On the helical face of this target sits a phenylalanine with arginines and histidines close by, and a binder that docks here has to lay something against it. The target is an Imm-5-like domain-containing protein (the sequence shown may be one domain of it). The binder is an 87-residue minibinder.

Target sequence: MDEITFELSTNTKQRDLLRWAMDCAYHVLTFYEEEYPNDKRPRAAIEAGGKWLNNEITVSEARSLAFKAHAAAREAKNEQAIFVARSAGHTAATVHVKTHAVHAANYALRVFDYSEKEKEKERIWQYERLLKIIKKTID

Starting binder sequence: SSFSSAEREQRQEDLIDRWFELSEEAFLLKYQLRRTRGEDTEARRQAQERLRQVQQELEQAIEELAELGAPEAVAFMRDWMADFFGQ

Structure prediction before any mutation:
């Protein structure tokens, strides 16, 4: 991620960073589910963020789902799927430690390592999404 | 061991909590060191020393957790350590 987005993220509250991490991981989730349509561990980890925000699960339950998404990453055979699963796992981990949102965003960017043009588009999208989340919370 | 299943699970959770909080500190220290690259200050030297201490504490928490079980958590933590400190 670029330095502007990184500095913005370090000054953002944990709940907003969690929402941002969820958006970043959801944005690339199709790269996992097209390869592994019957493996919902990455999706469940992203959903854990929303459930925790709604007081439906504990920090411990969200971390367990994070670990399962990272297990999916270790089992996956292509890099794009690995990076999506890592992004999803770090999204759930953001429930406990907000700096995992940075890892979630960076792994989502790595899905586009095949093209600097596509990666730059994703980088801009992630920055604009973070601004949108922060602006909405201020309201 | 004489520990109950509930006591073992609570110890696992405590170690996971400790590891996650130490990982946040390591992240922030690494960011500080990147931002101050090339400086020869006491603050930078203190950050380098603290990062070494935090790495050791992270490794100790992983080893203790592995003895109690939690293989998925341990695997995640080892992957994170390799990626974070292997650069």
């Amino acid at each position: 991620m670029d330095e502007i987005t990184f500095e913005l993220s370090t000054n953002t509250k944990q709940r907003d960073l969690l929402r941002w991490a969820m958006d970043c991981a959801y944005h690339v989730l199709t790269f996992y589910e097209e390869e592994y349509p019957n493996d919902k561990r990455p999706r469940a980890a992203i959903e854990a963020g929303g459930k925790w925000l709604n007081n439906e699960i504990t920090v411990s339950e969200a971390r367990s789902l994070a670990f399962k998404a990272h297990a999916a990453a270790r089992e996956a055979k292509n890099e794009q799927a690995i990076f999506v699963a890592r992004s999803a796992g770090h999204t759930a981990a953001t429930v406990h430690v907000k700096t995992h949102a940075v890892h979630a965003a960076n792994y989502a960017l790595r899905v586009f390592d095949y093209s600097e043009k596509e990666k730059e588009k994703e980088r801009i999208w992630q920055y604009e999404r973070l601004l949108k989340i922060i602006k909405k919370t201020i309201d | 061991s004489s520990f109950s299943s509930a006591e073992r699970e609570q110890r696992q959770e405590d170690l996971i909590d400790r590891w996650f909080e130490l990982s946040e500190e390591a992240f922030l220290l690494k960011y500080q060191l990147r931002r101050t690259r090339g400086e020869d200050t006491e603050a930078r030297r203190q950050a380098q020393e603290r990062l070494r201490q935090v790495q050791q504490e992270l490794e100790q928490a992983i080893e203790e957790l592995a003895e109690l079980g939690a293989p998925e958590a341990v695997a995640f933590m080892r992957d994170w350590m390799a990626d974070f400190f292997g650069q």

That phenylalanine is the target's F67. In the starting design, four binder residues touch it: I16 and F20 from helix 1, A73 and F76 from helix 3. Around this patch, binder acids pair with the target's R63, K68, R74 and R86, while the binder's F27 lies against F6, T99, V102 and H103 further along.

All structures here are computed models, and each verdict on binding is read from how well the predicted interface scores, not from an experiment. Each design below is compared with the parent sequence, meaning the best one so far.

### A73F

Is predicted binding to the target preserved, improved or reduced following A73F, in helix 3? Reduced, and by a large margin; the parent sequence stays as it was. A73 touches the target's F67, and F73 still does. The contact survives, so its loss can't be the cause. A likely reason is size: a phenylalanine may be too bulky where an alanine fitted.

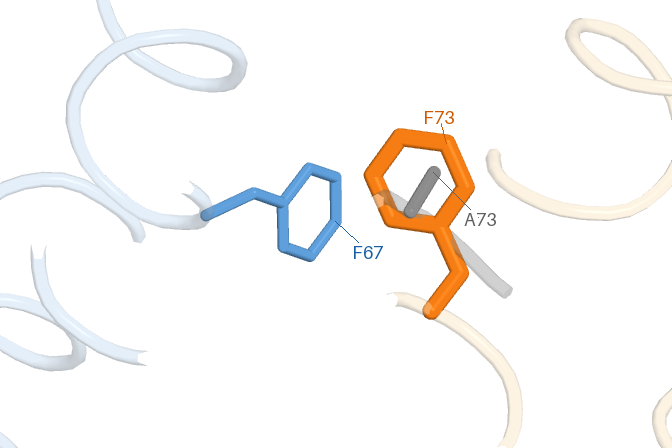
A73F in close-up, old side chain gray, new one orange and the target's F67 blue. These views use one predicted model apiece and draw its polar contacts as dashes; some don't hold up in repeat predictions, and the text doesn't count them.

### F76L

Would F76L, also in helix 3, hurt how this binder sticks to the target? Yes, it's predicted to hurt badly, and F76 is kept. F76 lies against the target's F67, H70 and H90; L76 keeps the first two and loses H90. Leucine is smaller and not aromatic, which may leave this spot less well covered. Two contacts appear elsewhere, A75 with R74 and W80 with H103, so the contacts alone don't explain so large a drop.

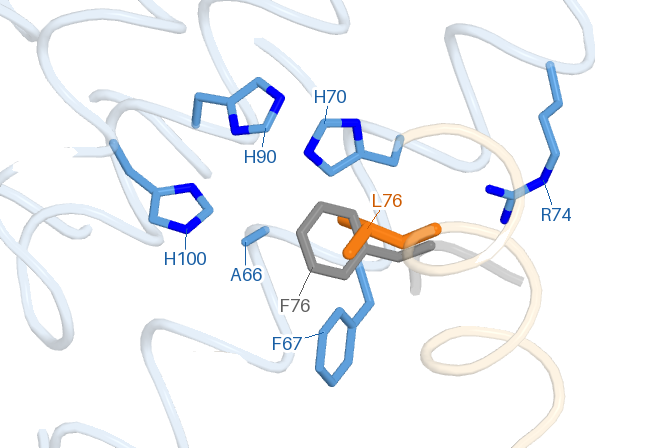
F76L in close-up, with the target's A66, F67, H70, R74, H90 and H100.

### F27K

With respect to the target, is the F27K design expected to bind more tightly than the parent sequence? No; predicted binding is much weaker, and F27 stays. In helix 1, F27 rests against the target's F6, T99, V102 and H103. With K27 the model can't place the binder reliably, so there are no new contacts to read. The probable reason is that a charged lysine is a poor substitute for a greasy ring beside F6 and V102.

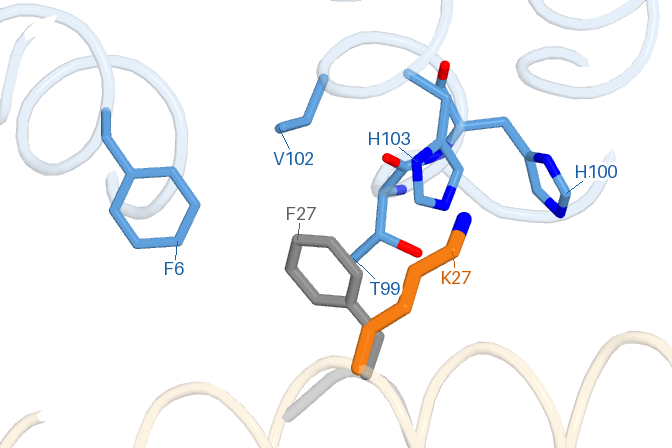
F27K laid onto the earlier design's pose, with the target's F6, T99, H100, V102 and H103.

### A73E

Should the A73E design be considered a downgrade from the parent sequence? Yes, a predicted downgrade, plain rather than large, so A73 remains. E73 still touches the target's F67, as A73 does, and A75 picks up R74. Glutamate is longer than alanine and charged, and either feature could sit badly against a phenylalanine.

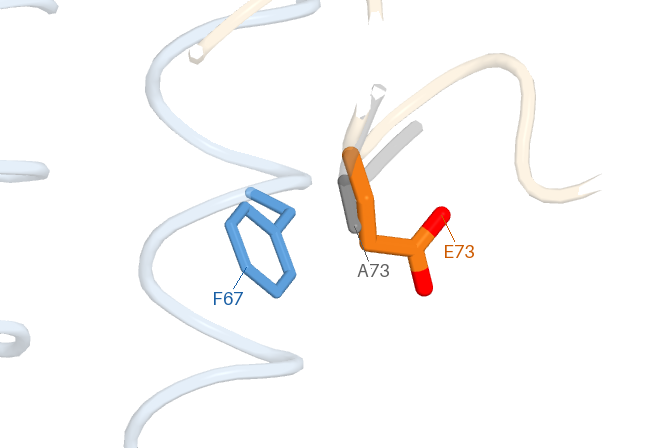
A73E in close-up, with the target's F67.

### D17L + E24R + F76V

Is predicted binding preserved, improved or reduced following D17L + E24R + F76V? Reduced, by a wide margin; none of the three is carried forward. In the parent sequence, D17 forms a salt bridge with the target's R63 and touches H96, E24 touches V97, and F76 covers F67, H70 and H90. The new complex isn't modelled with confidence, so its contacts are unknown. Leucine can't pair with R63 as aspartate does, which may contribute, but the three replacements can't be separated.

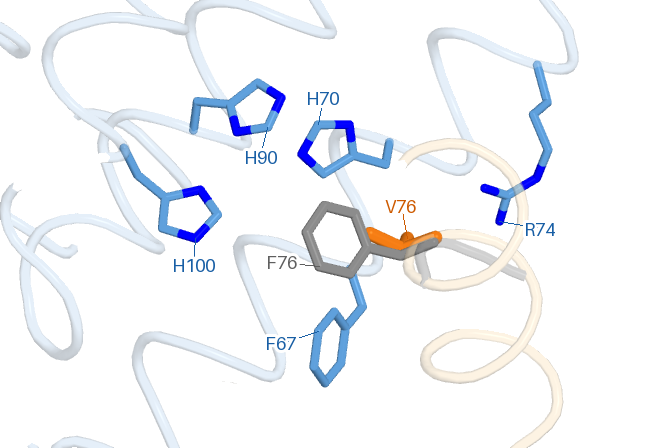
F76V laid onto the earlier design's pose, with the target's F67, H70, R74, H90 and H100.

### F76D

Would F76D hurt how this binder sticks to the target? Yes, the prediction is a large loss, and F76 is kept. On paper D76 looks well connected: it touches the target's F67 and H70, hydrogen-bonds to H70 and forms a salt bridge with R86. But contact with H90 goes, and D79 no longer lies against R86. Presumably the new polar links don't repay the loss of a large hydrophobic ring.

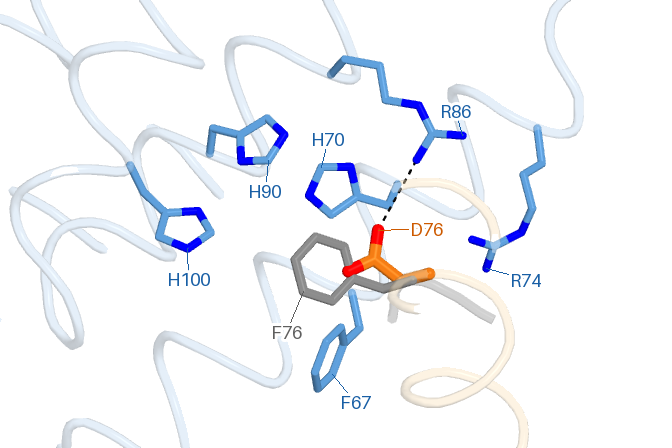
F76D in close-up, with the target's F67, H70, R74, R86, H90 and H100.

### F20M + L28I + E72D

Does the F20M + L28I + E72D design bind more tightly than the parent sequence, as far as the model can tell? No; binding is predicted to be weaker, and the parent sequence is unchanged. M20 keeps the target's A93, H96, V97 and H100 but loses R63 and F67, which F20 also touches. I28 makes no lasting contact, where L28 only grazed T99. D72 pairs with R74 instead of E72's partner, K68, and A75 gains R74. Losing F67 is a plausible cause, though the set was tried only together.

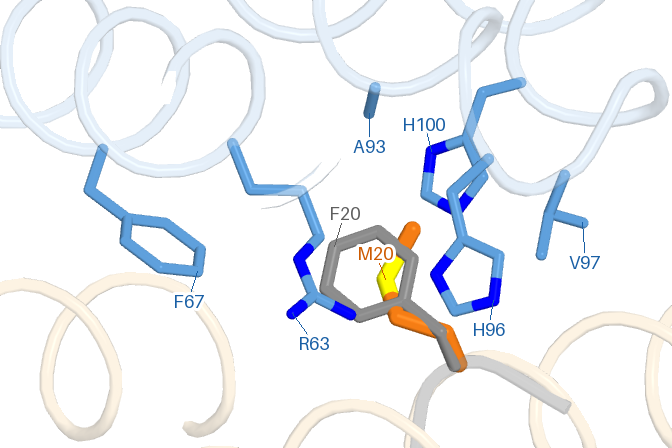
F20M in close-up, with the target's R63, F67, A93, H96, V97 and H100.

### W80F

Should the W80F design, changed in helix 3, be considered a downgrade from the parent sequence? No, a predicted upgrade, and F80 is carried forward. W80 hydrogen-bonds to the target's H103; F80 gives that up and lies against H90, H100 and H103. Elsewhere S23 gains a hydrogen bond to H100, and Y31 gains contact with T10. The smaller, purely hydrophobic ring seems to suit this cluster of histidines better.

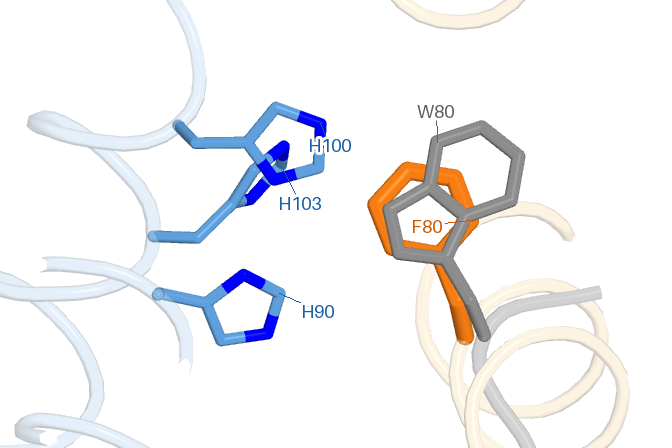
W80F in close-up, with the target's H90, H100 and H103.

### E21N + E24G + L28N

Is predicted binding preserved, improved or reduced following E21N + E24G + L28N, all in helix 1? Improved, and all three join the parent sequence. N21 keeps E21's hydrogen bond to the target's H96. G24 merely skims V97 and T99, where E24 lay against V97; N28 just reaches T99, and F20 lets go of V97. The contacts, if anything, thin out, so they don't explain the gain, and no single replacement can claim it.

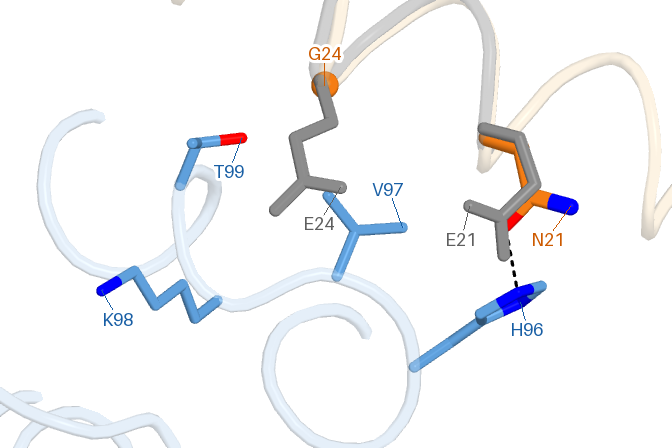
E24G and E21N in close-up, with the target's H96, V97, K98 and T99.

### N21Q + A73T + F76Y

Would N21Q + A73T + F76Y hurt how this binder sticks to the target? Yes, it's predicted to hurt a great deal, so the parent sequence stands. Y76 keeps all of F76's contacts, with the target's F67, H70 and H90, and T73 still touches F67. Q21, however, loses N21's hydrogen bond to H96, F20 loses A93, and F80 loses H100. Threonine's extra bulk over alanine could be part of the trouble, but the trio doesn't show which replacement matters.

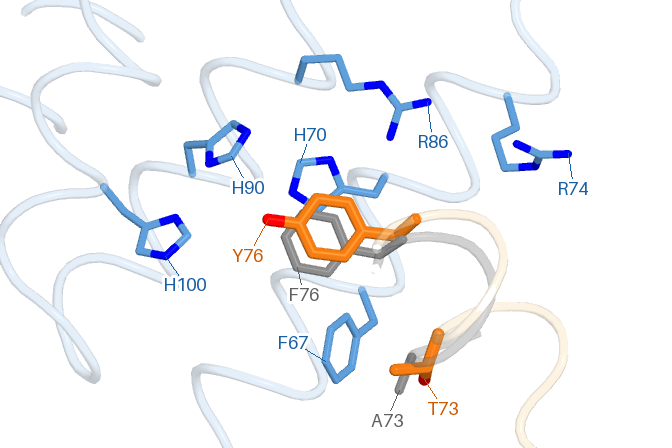
F76Y and A73T in close-up, with the target's F67, H70, R74, R86, H90 and H100.

### I16W + F20I + N21Y

With respect to the target, is the I16W + F20I + N21Y design predicted to bind more tightly than the parent sequence? No; it comes out far weaker, and nothing is carried forward. I16 touches the target's R63 and F67, F20 adds A93, H96 and H100, and N21 hydrogen-bonds to H96. The model finds no dependable placement for the new design. Three neighboring side chains change size at once, which may upset the fit, but the blame can't be divided.

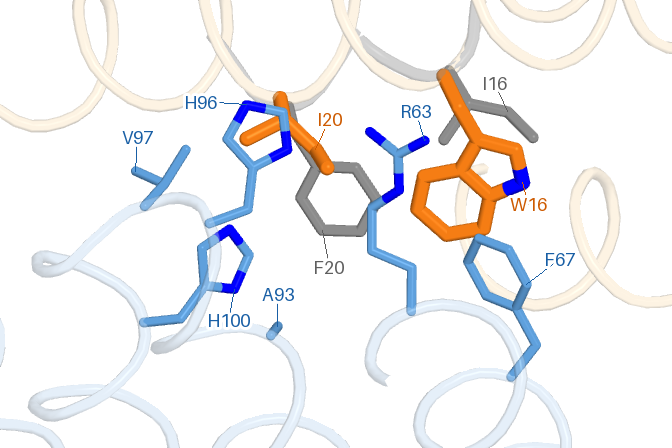
F20I and I16W laid onto the earlier design's pose, with the target's R63, F67, A93, H96, V97 and H100.

### R35Q + F76T + D79E

Should the R35Q + F76T + D79E design be considered a downgrade from the parent sequence? No, essentially a lateral move by prediction, and the parent sequence is kept. T76 holds the target's F67 and H70, loses H90 and gains a hydrogen bond to R74. E79 keeps D79's salt bridges with R74 and R86. Q35, like R35, makes only slight contact. Y31 loses E7, and F80 loses H100. The retained acid may help offset the smaller residue at 76, but F76T was not tried alone.

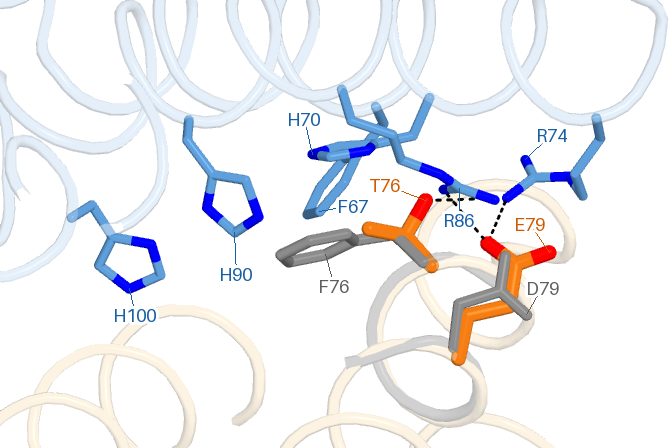
F76T and D79E in close-up, with the target's F67, H70, R74, R86, H90 and H100.

### I16F + S23T + D83N

Is predicted binding preserved, improved or reduced following I16F + S23T + D83N? Reduced, severely; the parent sequence is unchanged. There, I16 touches the target's R63 and F67, S23 hydrogen-bonds to H100, and D83 hydrogen-bonds to Y107. The new complex can't be modelled reliably, so the fate of those contacts is unknown. Phenylalanine is bulkier than isoleucine and may crowd the patch, but this design can't single it out.

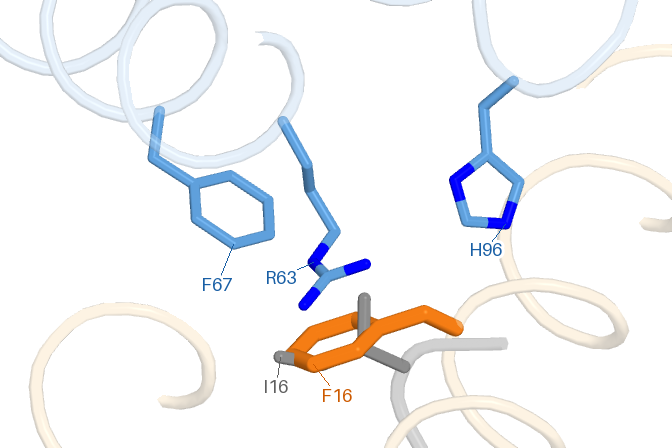
I16F in close-up, with the target's R63, F67 and H96.

### F20S

Would F20S hurt how this binder sticks to the target? Yes, a plain loss is predicted, and F20 is kept. F20 touches the target's R63, F67, A93, H96 and H100; S20 holds only H96. The link between S23 and H100 disappears too, as does F80's contact with H100. Serine is probably too small and polar to cover this patch.

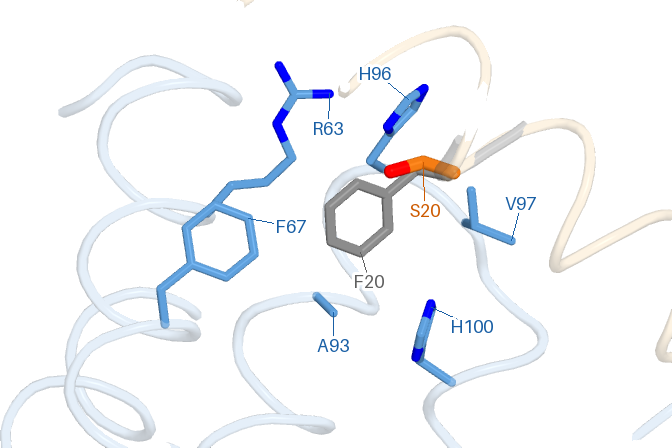
F20S in close-up, with the target's R63, F67, A93, H96, V97 and H100.

### D17T

Does the D17T design bind more tightly than the parent sequence? No; predicted binding is essentially unchanged, and D17 stays. T17 swaps the salt bridge with the target's R63 for a hydrogen bond and still touches H96. A polar partner for R63 may be enough here, even without a charge.

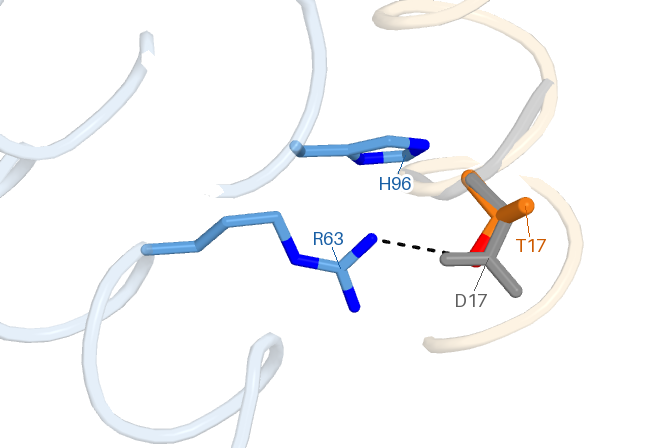
D17T in close-up, with the target's R63 and H96.

### Q55R

Should the Q55R design, changed in helix 2, be considered a downgrade from the parent sequence? No, another lateral move by prediction; Q55 is kept. Neither side chain makes lasting contact with the target, which probably explains why so little changes.

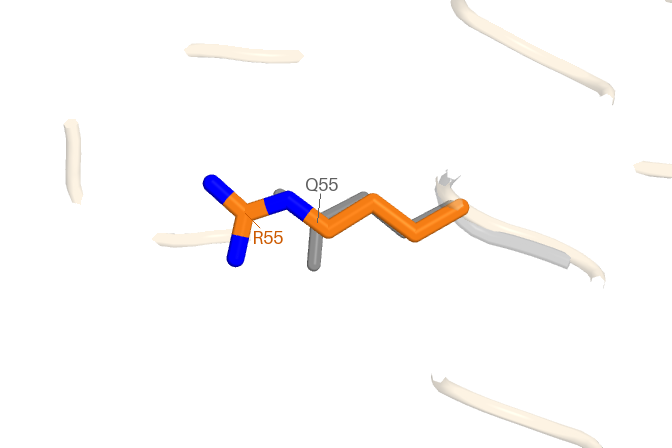
Q55R in close-up, with no target residue near enough to be drawn.

### E49R

Is predicted binding preserved, improved or reduced following E49R, also in helix 2? Preserved, and E49 stays. The charge reverses, but neither residue has a lasting contact with the target, so the switch likely goes unfelt.

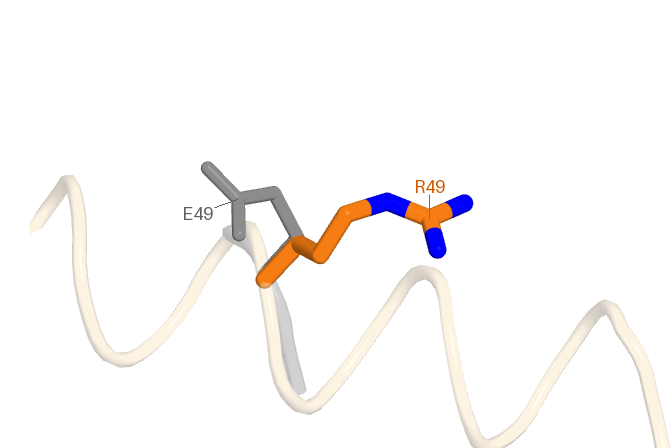
E49R in close-up, with no target residue near enough to be drawn.

### D83E

Would D83E, near the end of helix 3, hurt how this binder sticks to the target? No, likely no real effect is the prediction, and D83 is kept. D83 hydrogen-bonds to the target's Y107; E83 forms a salt bridge with R110 instead. One polar contact seems to stand in for the other.

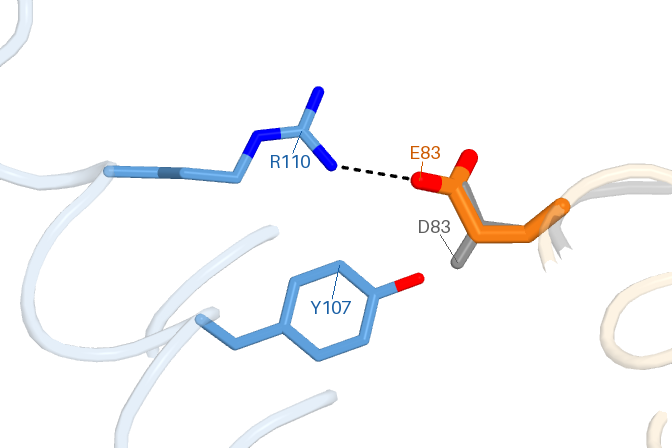
D83E in close-up, with the target's Y107 and R110.

### What this target wants from a binder

The best design overall is the starting sequence with E21N + E24G + L28N + W80F, and it is predicted to bind better than the start.

Final binder sequence: SSFSSAEREQRQEDLIDRWFNLSGEAFNLKYQLRRTRGEDTEARRQAQERLRQVQQELEQAIEELAELGAPEAVAFMRDFMADFFGQ

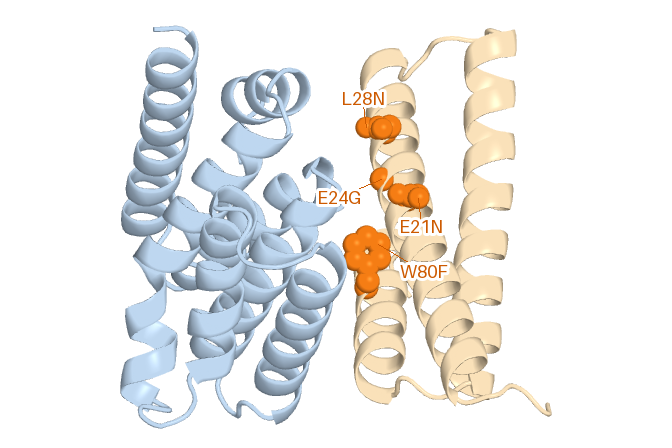
The whole final complex, target pale blue and binder pale orange, with the side chains that differ from the start as orange spheres.

The predictions favor a hydrophobic core around the target's F67, edged with acids. Position 20 wants a large aromatic: serine alone is worse, and methionine and isoleucine fail in company. Position 73 wants to stay small, since every larger residue tried there loses ground. Position 76 favors phenylalanine over leucine or aspartate, though threonine holds level alongside other replacements, so the rule isn't absolute. Position 27 needs a greasy side chain, not a lysine, and position 80 prefers phenylalanine to tryptophan among the histidines.

For the target's arginines, an acid at 79 serves R74 and R86, a polar residue at 17 serves R63, and either acid will do at 83. Isoleucine at 16 looks best left alone, though its larger replacements were tried only in groups. Asparagine, glycine and asparagine at 21, 24 and 28 help as a set, with no way to say which matters. The two helix 2 positions tried, 49 and 55, appear free to vary.

Above all, avoid bulk at 73, charge at 27 and a small polar residue at 20, and don't count on new polar contacts to replace a well-placed ring.